# Substitutions in a nanobody against a DUF5655 protein

The target was a DUF5655 domain-containing protein from the Bacteroidota/Chlorobiota group, possibly a single domain of it.

Target sequence: MKDKLTESFLLSIEEIEPILLKEHFKKYSFVKKGYAYFIQYRRKDCEVEFIFGPPEFQIEFIVFTTKGKFSFKDLLKEPDIANWVKKNKYNQADRRDIRNEIVWFVELLKISLPIIE

Starting nanobody: QVQLQESGGGVVGPGGSLRLACAFSGRSFSTFGFAWFRQTPGEERDFVAAITSDGSRTSYGDFVEGRFTITRDNAKNTVNLQMNFLKPEDTADYYCAARDTSDDDYEKFYWGQGTQVTVSS

Computed backbone of the complex, before any changes:
Amino acid sequence: MKDKLTESFLLSIEEIEPILLKEHFKKYSFVKKGYAYFIQYRRKDCEVEFIFGPPEFQIEFIVFTTKGKFSFKDLLKEPDIANWVKKNKYNQADRRDIRNEIVWFVELLKISLPIIE
Amino acid sequence: QVQLQESGGGVVGPGGSLRLACAFSGRSFSTFGFAWFRQTPGEERDFVAAITSDGSRTSYGDFVEGRFTITRDNAKNTVNLQMNFLKPEDTADYYCAARDTSDDDYEKFYWGQGTQVTVSS
């Protein structure tokens, strides 16, 4: 698929891999299914998945632990995580910056893991 | 139950314009994001344009180069693709596709049957 948003996502996810590696997440899977990309990173007893594609071109973020599967909506059910999200804006500005969105989700991962592991 | 019906395809000369429409029915239009794809025989479908369910963002394939515009009309439950400055390489079957954005199945698209655009030189 040839579009600027997907190209930016693929470049940006590659650029942030060192940040995930510092948290002990290694790339486990990189798959295109239909028109969306599914990218999984794994550490002991934990996996994070990023999904990106049309028509929304939104980063979907899912964490798997021994306690289960946690989508972004599931994470927001935790009061401390929901408070963090309110204080740390996740928005679609006029000029979209996919790299910063990925970094934001990595910070969300870091604050979520002590709660959902 | 979800049904998509494309219209507006046809034959046009180079530099011409066409306006495609996608009529949507069967479920709540407002939770669906939409895309246009195109396909030539023997090839995969190429991404043309997308519009989010709330209409706040649009995206285009690189080959569009500012020539096409996707819009949605929530009152008519339609999505349109205005195509200007058409080139022979724009000749293809054009498909409307929809995804329910309240659903977490990212592979689940509903597809119309397509409308042929032919740009003859």
């Amino acid at each position: 698929m040839k579009d600027k948003l997907t190209e930016s996502f693929l470049l940006s996810i590659e650029e942030i891999e060192p940040i995930l590696l510092k948290e002990h997440f290694k790339k486990y899977s990189f798959v295109k299914k239909g028109y969306a990309y599914f990218i999984q990173y794994r550490r002991k007893d934990c996996e994070v998945e990023f999904i990106f594609g049309p028509p929304e071109f939104q980063i979907e973020f899912i964490v798997f632990t021994t306690k289960g599967k946690f989508s972004f909506k599931d994470l927001l059910k935790e009061p401390d995580i929901a408070n963090w999200v309110k204080k740390n804006k996740y928005n679609q500005a006029d000029r979209r910056d996919i790299r910063n969105e990925i970094v934001w989700f990595v910070e969300l991962l870091k604050i979520s893991l002590p709660i959902i592991e | 139950q979800v049904q998509l019906q494309e219209s507006g395809g046809g034959v046009v000369g180079p530099g011409g314009s066409l306006r495609l429409a996608c009529a949507f029915s069967g479920r709540s239009f407002s939770t669906f994001g939409f895309a246009w794809f195109r396909q030539t025989p023997g090839e995969e479908r190429d991404f043309v344009a997308a519009i989010t369910s709330d209409g706040s963002r649009t995206s285009y394939g690189d080959f569009v180069e500012g020539r096409f515009t996707i819009t949605r009309d929530n009152a008519k439950n339609t999505v349109n693709l205005q195509m200007n400055f058409l080139k022979p390489e724009d000749t293809a079957d054009y498909y409307c596709a929809a995804r329910d954005t309240s659903d977490d199945d990212y592979e689940k698209f509903y597809w119309g049957q397509g409308t042929q655009v032919t740009v003859s030189s």

The target's site included a loop from Pro54 to Phe57, a patch around Tyr35, Phe38 and Glu60, and the N-terminus. Numbering runs sequentially along each chain, without an antibody scheme. All structures and binding outcomes here were computed by a predictive model, not measured. Each round modified the reference, meaning the best design so far.

## Round 1

Gly33Leu in CDR1 was paired with Ser59Gly in CDR2. Gly33 had grazed target Pro55 and Glu56, while Ser59 rested on target Phe57. Computed binding fell sharply, and both were discarded. The model could not place the nanobody reliably, leaving no contacts to interpret.

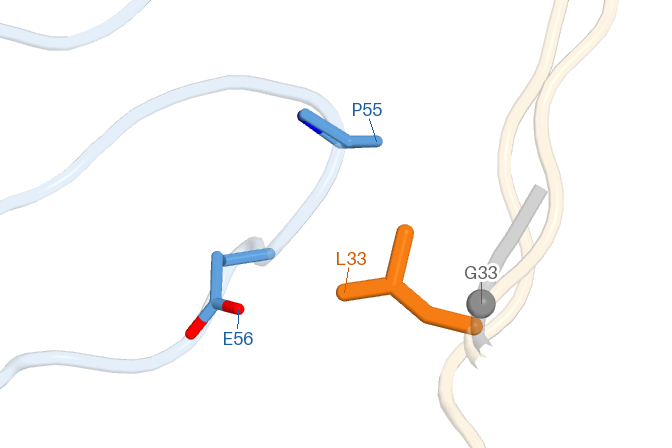
Gly33Leu beside target Pro55 and Glu56, with the old residue gray, the new one orange and target residues blue. Each close-up shows one of several predicted models, with close polar atoms joined by dashes; the text goes by what most predictions agree on, which may be fewer bonds.

## Round 2

Tyr106Trp enlarged a CDR3 ring that lay against target Phe38, Ile51 and Glu60. Predicted affinity was lower, so tyrosine stayed. Tryptophan also reached target Ala36, but the nanobody shifted, and its Phe47 lost target Met1 and Asp3. Accommodating the larger ring may have disturbed packing elsewhere.

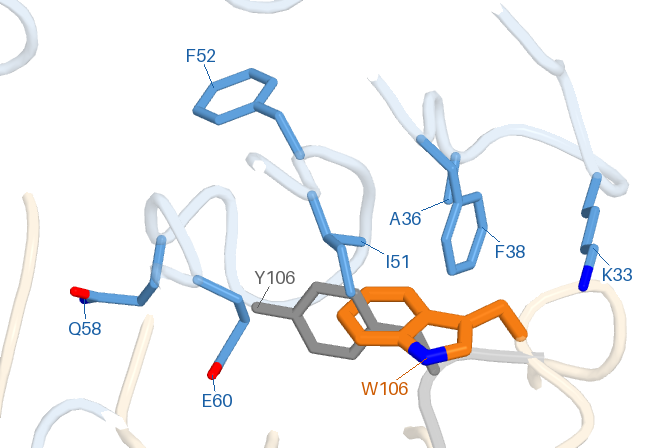
Tyr106Trp among target Ala36, Phe38, Ile51 and Glu60.

## Round 3

Gly33Pro altered the glycine beside target Pro55, and Ser53Arg replaced a CDR2 serine whose backbone hydrogen-bonded to target Glu56. By the model, this variant was far less likely to bind, and it was dropped. No dependable binding geometry emerged; either substitution could have crowded the target loop.

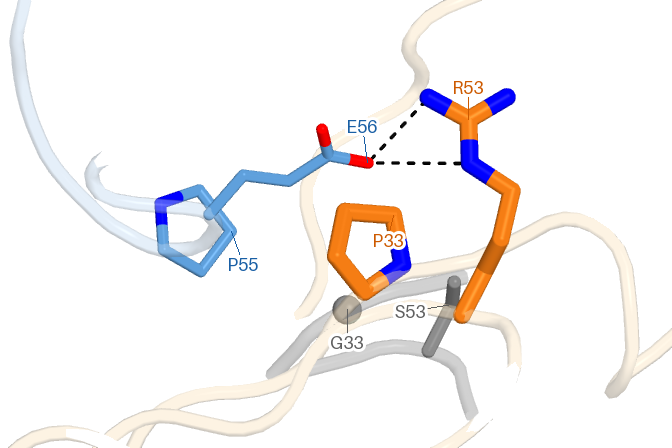
Gly33Pro and Ser53Arg near target Pro55 and Glu56.

## Round 4

Gly33Met changed only the glycine skimming target Pro55 and Glu56. The result was expected to be a much weaker binder and was rejected. Its placement was again uncertain. One substitution here sufficed for a large loss, suggesting little room for a side chain.

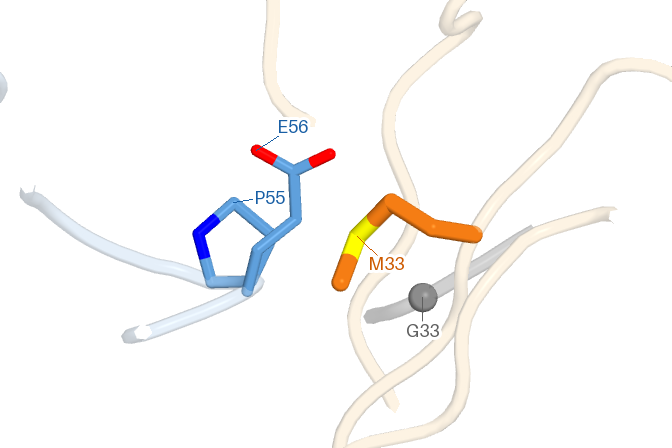
Gly33Met next to target Pro55 and Glu56.

## Round 5

Arg57Lys exchanged a CDR2 arginine that hydrogen-bonded to the backbone of target Glu56. Computed binding went down, and the reference stood. Lysine lacked that bond and sat near target Arg96, so it probably incurred charge repulsion with nothing to compensate.

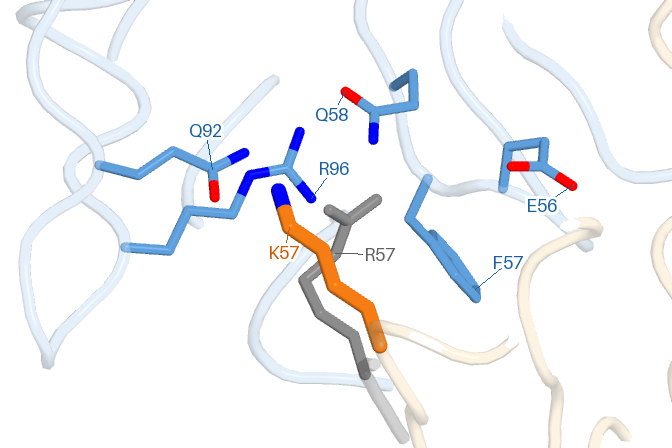
Arg57Lys with target Glu56, Phe57 and Arg96.

## Round 6

Arg99Leu and Tyr106Arg both fell in CDR3, where Arg99 touched target Pro55 and Tyr106 covered target Phe38, Ile51 and Glu60. Predicted affinity was essentially unchanged, and neither was adopted. Leucine still met Pro55, while the new arginine traded the Phe38 and Ile51 contacts for a salt bridge to Glu60. Gains and losses may have cancelled.

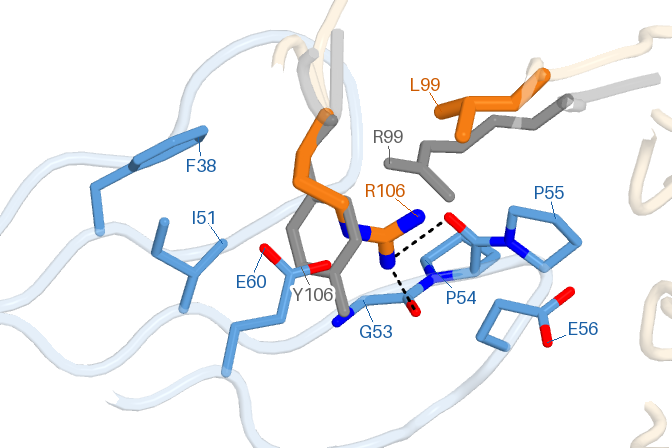
Arg99Leu and Tyr106Arg with target Phe38, Ile51, Pro55 and Glu60.

## Round 7

Gly33Pro returned alongside Ser53Ala, replacing the glycine bordering target Pro55 and the serine bonded to target Glu56. Computed binding dropped steeply, and the pair was set aside. The complex could not be modelled with confidence. Since both small and large residues at binder position 53 gave this result, the shared proline was the likelier cause.

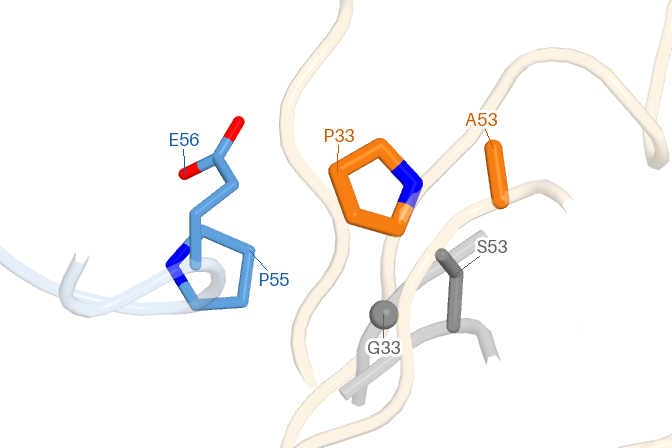
Gly33Pro and Ser53Ala beside target Pro55 and Glu56.

## Round 8

Ile51Thr, at a CDR2 position only brushing target Pro55 and Glu56, accompanied Tyr106Trp, on target Phe38, Ile51 and Glu60. The model judged the variant less likely to bind, so it was not kept. Threonine remained peripheral, and tryptophan added target Ala36 and Gly53. As in round 2, the larger ring's extra contacts brought no evident benefit.

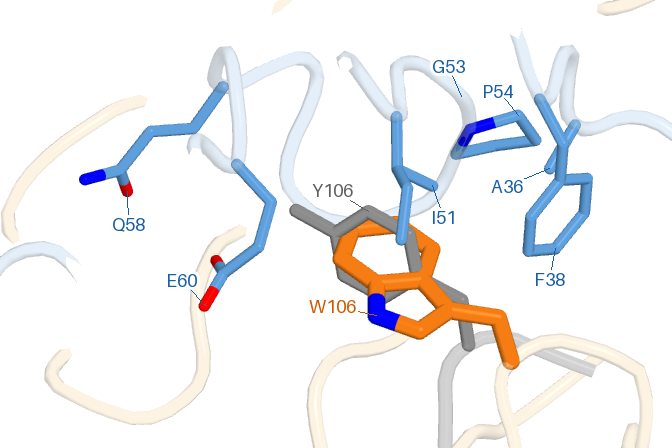
Tyr106Trp with target Ala36, Phe38, Ile51, Gly53 and Glu60.

## Round 9

Gly33Ala added a methyl beside target Pro55 and Glu56, while Thr52Ile replaced a CDR2 residue resting on that glutamate. Predicted affinity declined, and both were abandoned. Alanine pressed against both target residues and isoleucine against Glu56. Binder Arg99 gained a salt bridge to Glu56, but binder Ser53 lost its backbone hydrogen bond, perhaps because added bulk displaced the glutamate.

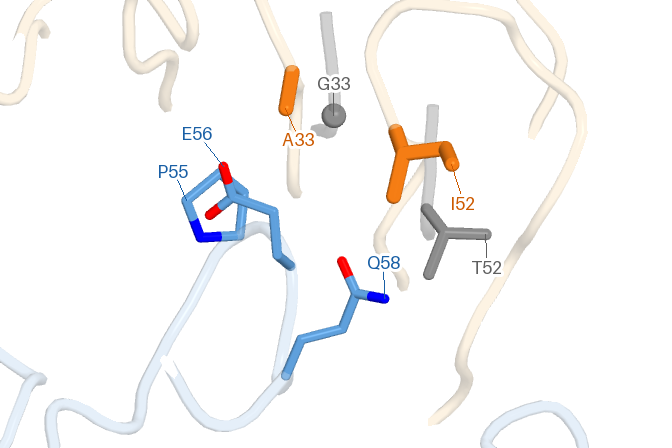
Gly33Ala and Thr52Ile around target Pro55, Glu56 and Gln58.

## Round 10

Arg57Tyr replaced the arginine bonded to target Glu56's backbone, and Phe109Lys replaced a CDR3 ring lying on target Pro54 and Pro55. A weaker binder was predicted, leaving the reference in place. Tyrosine reached target Leu5 and Arg95, whereas lysine scarcely met Pro54. Losing either the hydrogen bond or the ring's packing could explain the decline.

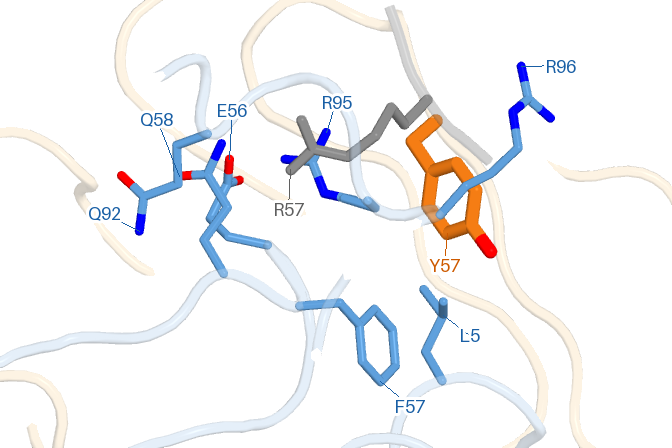
Arg57Tyr among target Leu5, Glu56, Arg95 and Arg96.

## Round 11

Thr52Asn in CDR2 and Thr101Ala in CDR3 changed two threonines that leaned on target Glu56. Computed binding went up, and this became the reference. Both new residues still touched Glu56. Additional hydrogen bonds linked binder Ser53 to that glutamate, binder Arg57 to target Phe57's backbone, and binder Ser59 to target Asp3. Removing β-branched side chains may have let the loops settle, though neither substitution was tested alone.

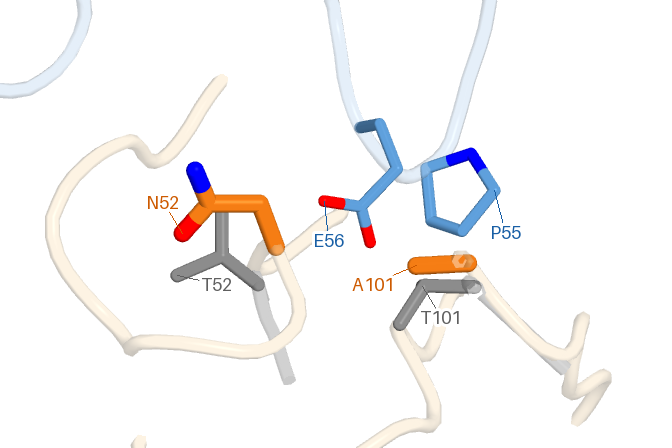
Thr52Asn and Thr101Ala near target Pro55 and Glu56.

## Round 12

Ser53Thr modified the serine now holding target Glu56 through both backbone and side chain, and Arg99Lys shortened a residue on target Pro55. Predicted affinity was much lower, so neither was retained. Threonine lost the backbone bond, though it kept the side-chain one, and lysine stayed on Pro55. The nanobody moved, breaking its Asp62 backbone bond to target Lys2. This region appeared sensitive even to conservative changes.

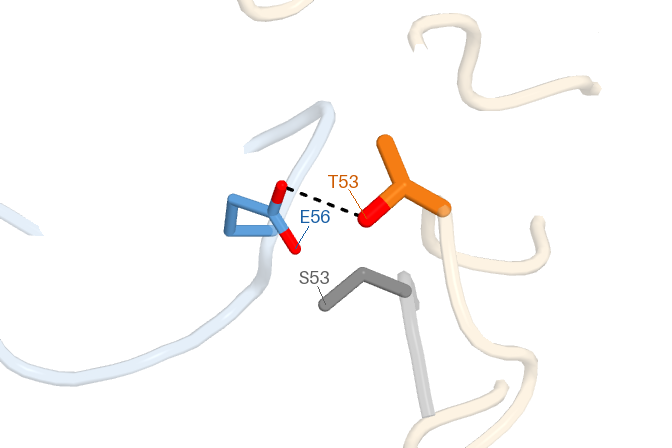
Ser53Thr beside target Glu56.

## Round 13

Ser102Arg and Phe109Trp were combined in CDR3. Ser102 had no persistent target contact, and Phe109 sat on target Pro55. By the model, the variant was more likely to bind, and it took over as reference. Tryptophan spanned target Tyr35, Pro54 and Pro55 and hydrogen-bonded to target Gly34's backbone, while arginine found no stable partner. The broad indole ring was therefore the plausible contributor, although its effect was not isolated.

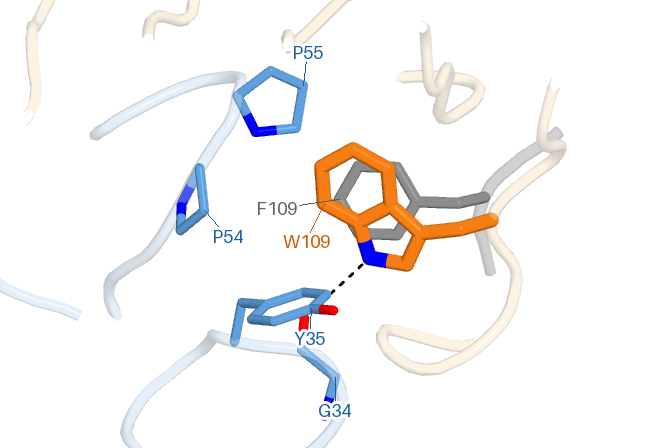
Phe109Trp with target Gly34, Tyr35, Pro54 and Pro55.

## Round 14

Ile51Lys put a charge at a CDR2 position that hardly reached target Pro55. Computed binding held about level, and isoleucine was kept. Lysine was equally marginal, which probably explains the indifference despite some rearranged contacts elsewhere.

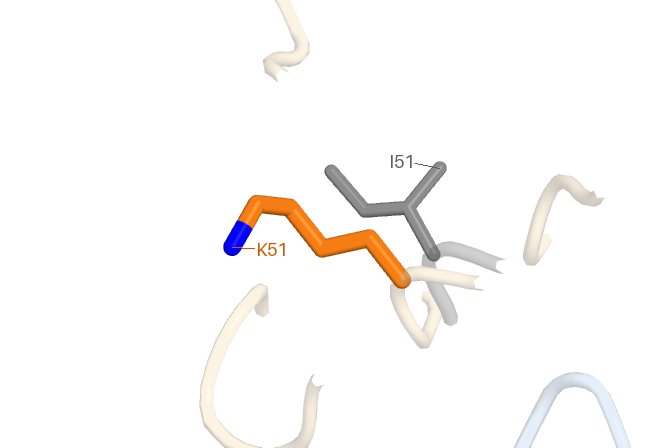
Ile51Lys, with no target residue near enough to draw.

## Round 15

Ala101Thr restored threonine where alanine touched target Glu56, and Trp109Met removed the indole contacting target Gly34, Tyr35, Pro54 and Pro55. The design was expected to bind far more weakly and was discarded. Methionine lost Pro55 and the Gly34 bond. Threonine only grazed Glu56, which also lost its bond to binder Ser53's side chain. Both substitutions may have undone earlier gains.

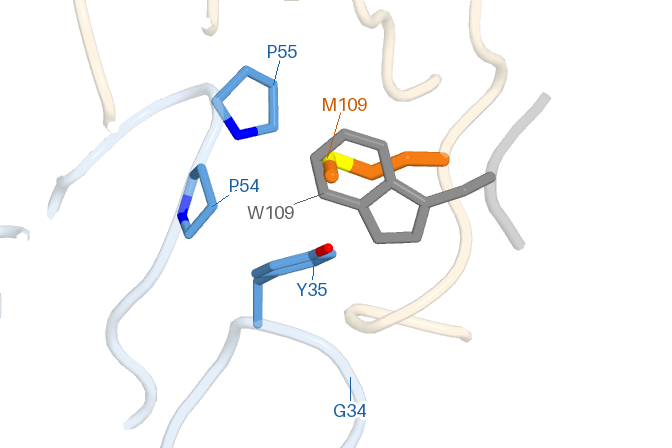
Trp109Met with target Gly34, Tyr35, Pro54 and Pro55.

## Round 16

Arg57Glu reversed the charge of a CDR2 residue that touched target Leu5 and Phe57, bonded to the latter's backbone and lay near target Arg95. Predicted affinity was higher, and the substitution was carried forward. Glutamate stayed against Phe57 and formed a salt bridge with target Arg96, while binder Ser59 gained hydrogen bonds to the backbone of target Lys4 and Leu5. Turning repulsion into attraction likely outweighed the lost contacts.

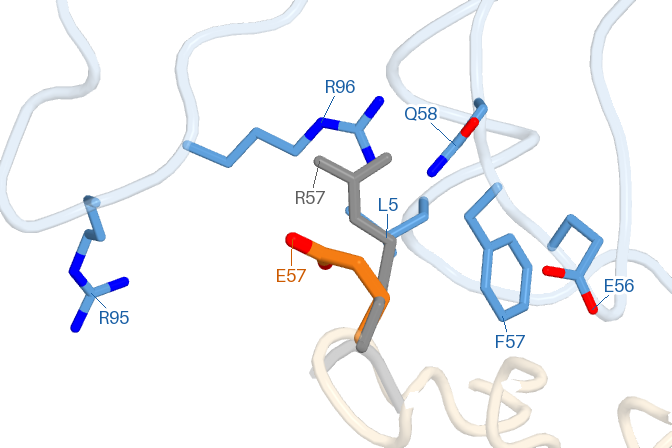
Arg57Glu among target Leu5, Phe57, Arg95 and Arg96.

## The resulting design

The best design came from round 16 and carried Thr52Asn, Arg57Glu, Thr101Ala, Ser102Arg and Phe109Trp. Its predicted affinity was far above the starting nanobody's, and its interface was modelled confidently.

Final sequence: QVQLQESGGGVVGPGGSLRLACAFSGRSFSTFGFAWFRQTPGEERDFVAAINSDGSETSYGDFVEGRFTITRDNAKNTVNLQMNFLKPEDTADYYCAARDARDDDYEKWYWGQGTQVTVSS

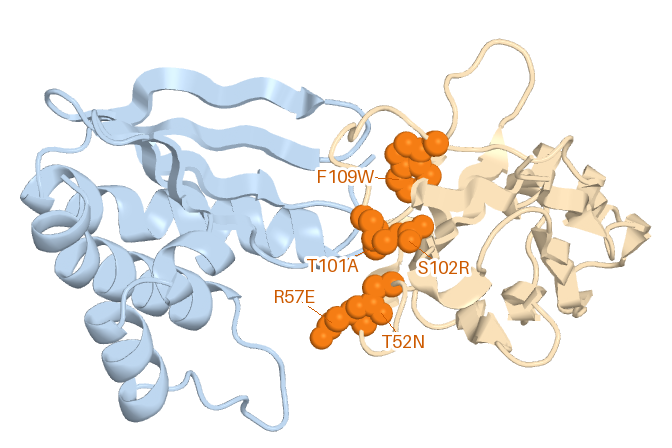
The final complex, with the target pale blue, the nanobody pale orange and substituted side chains as orange spheres.

## What the predictions favored

The predictions favored a close fit around target Pro55 and Glu56, made by small or polar binder residues: Gly33, Asn52, Ser53 and Ala101. They also favored tryptophan at binder position 109, covering target Tyr35 and the neighboring prolines, and glutamate at binder position 57, facing target Arg96. Binder Tyr106 suited the mixed hydrophobic and acidic patch of target Phe38, Ile51 and Glu60, while binder Ser59 hydrogen-bonded to the target's N-terminal segment. Support for binder Asn52, Ala101 and Trp109 came only from paired substitutions, and binder Arg102 had no clear role.

The model argued most strongly against adding bulk at binder position 33. It also disfavored lysine at 57 and tryptophan at 106, and every pair that replaced Ser53 or removed the aromatic ring at 109 lowered computed binding.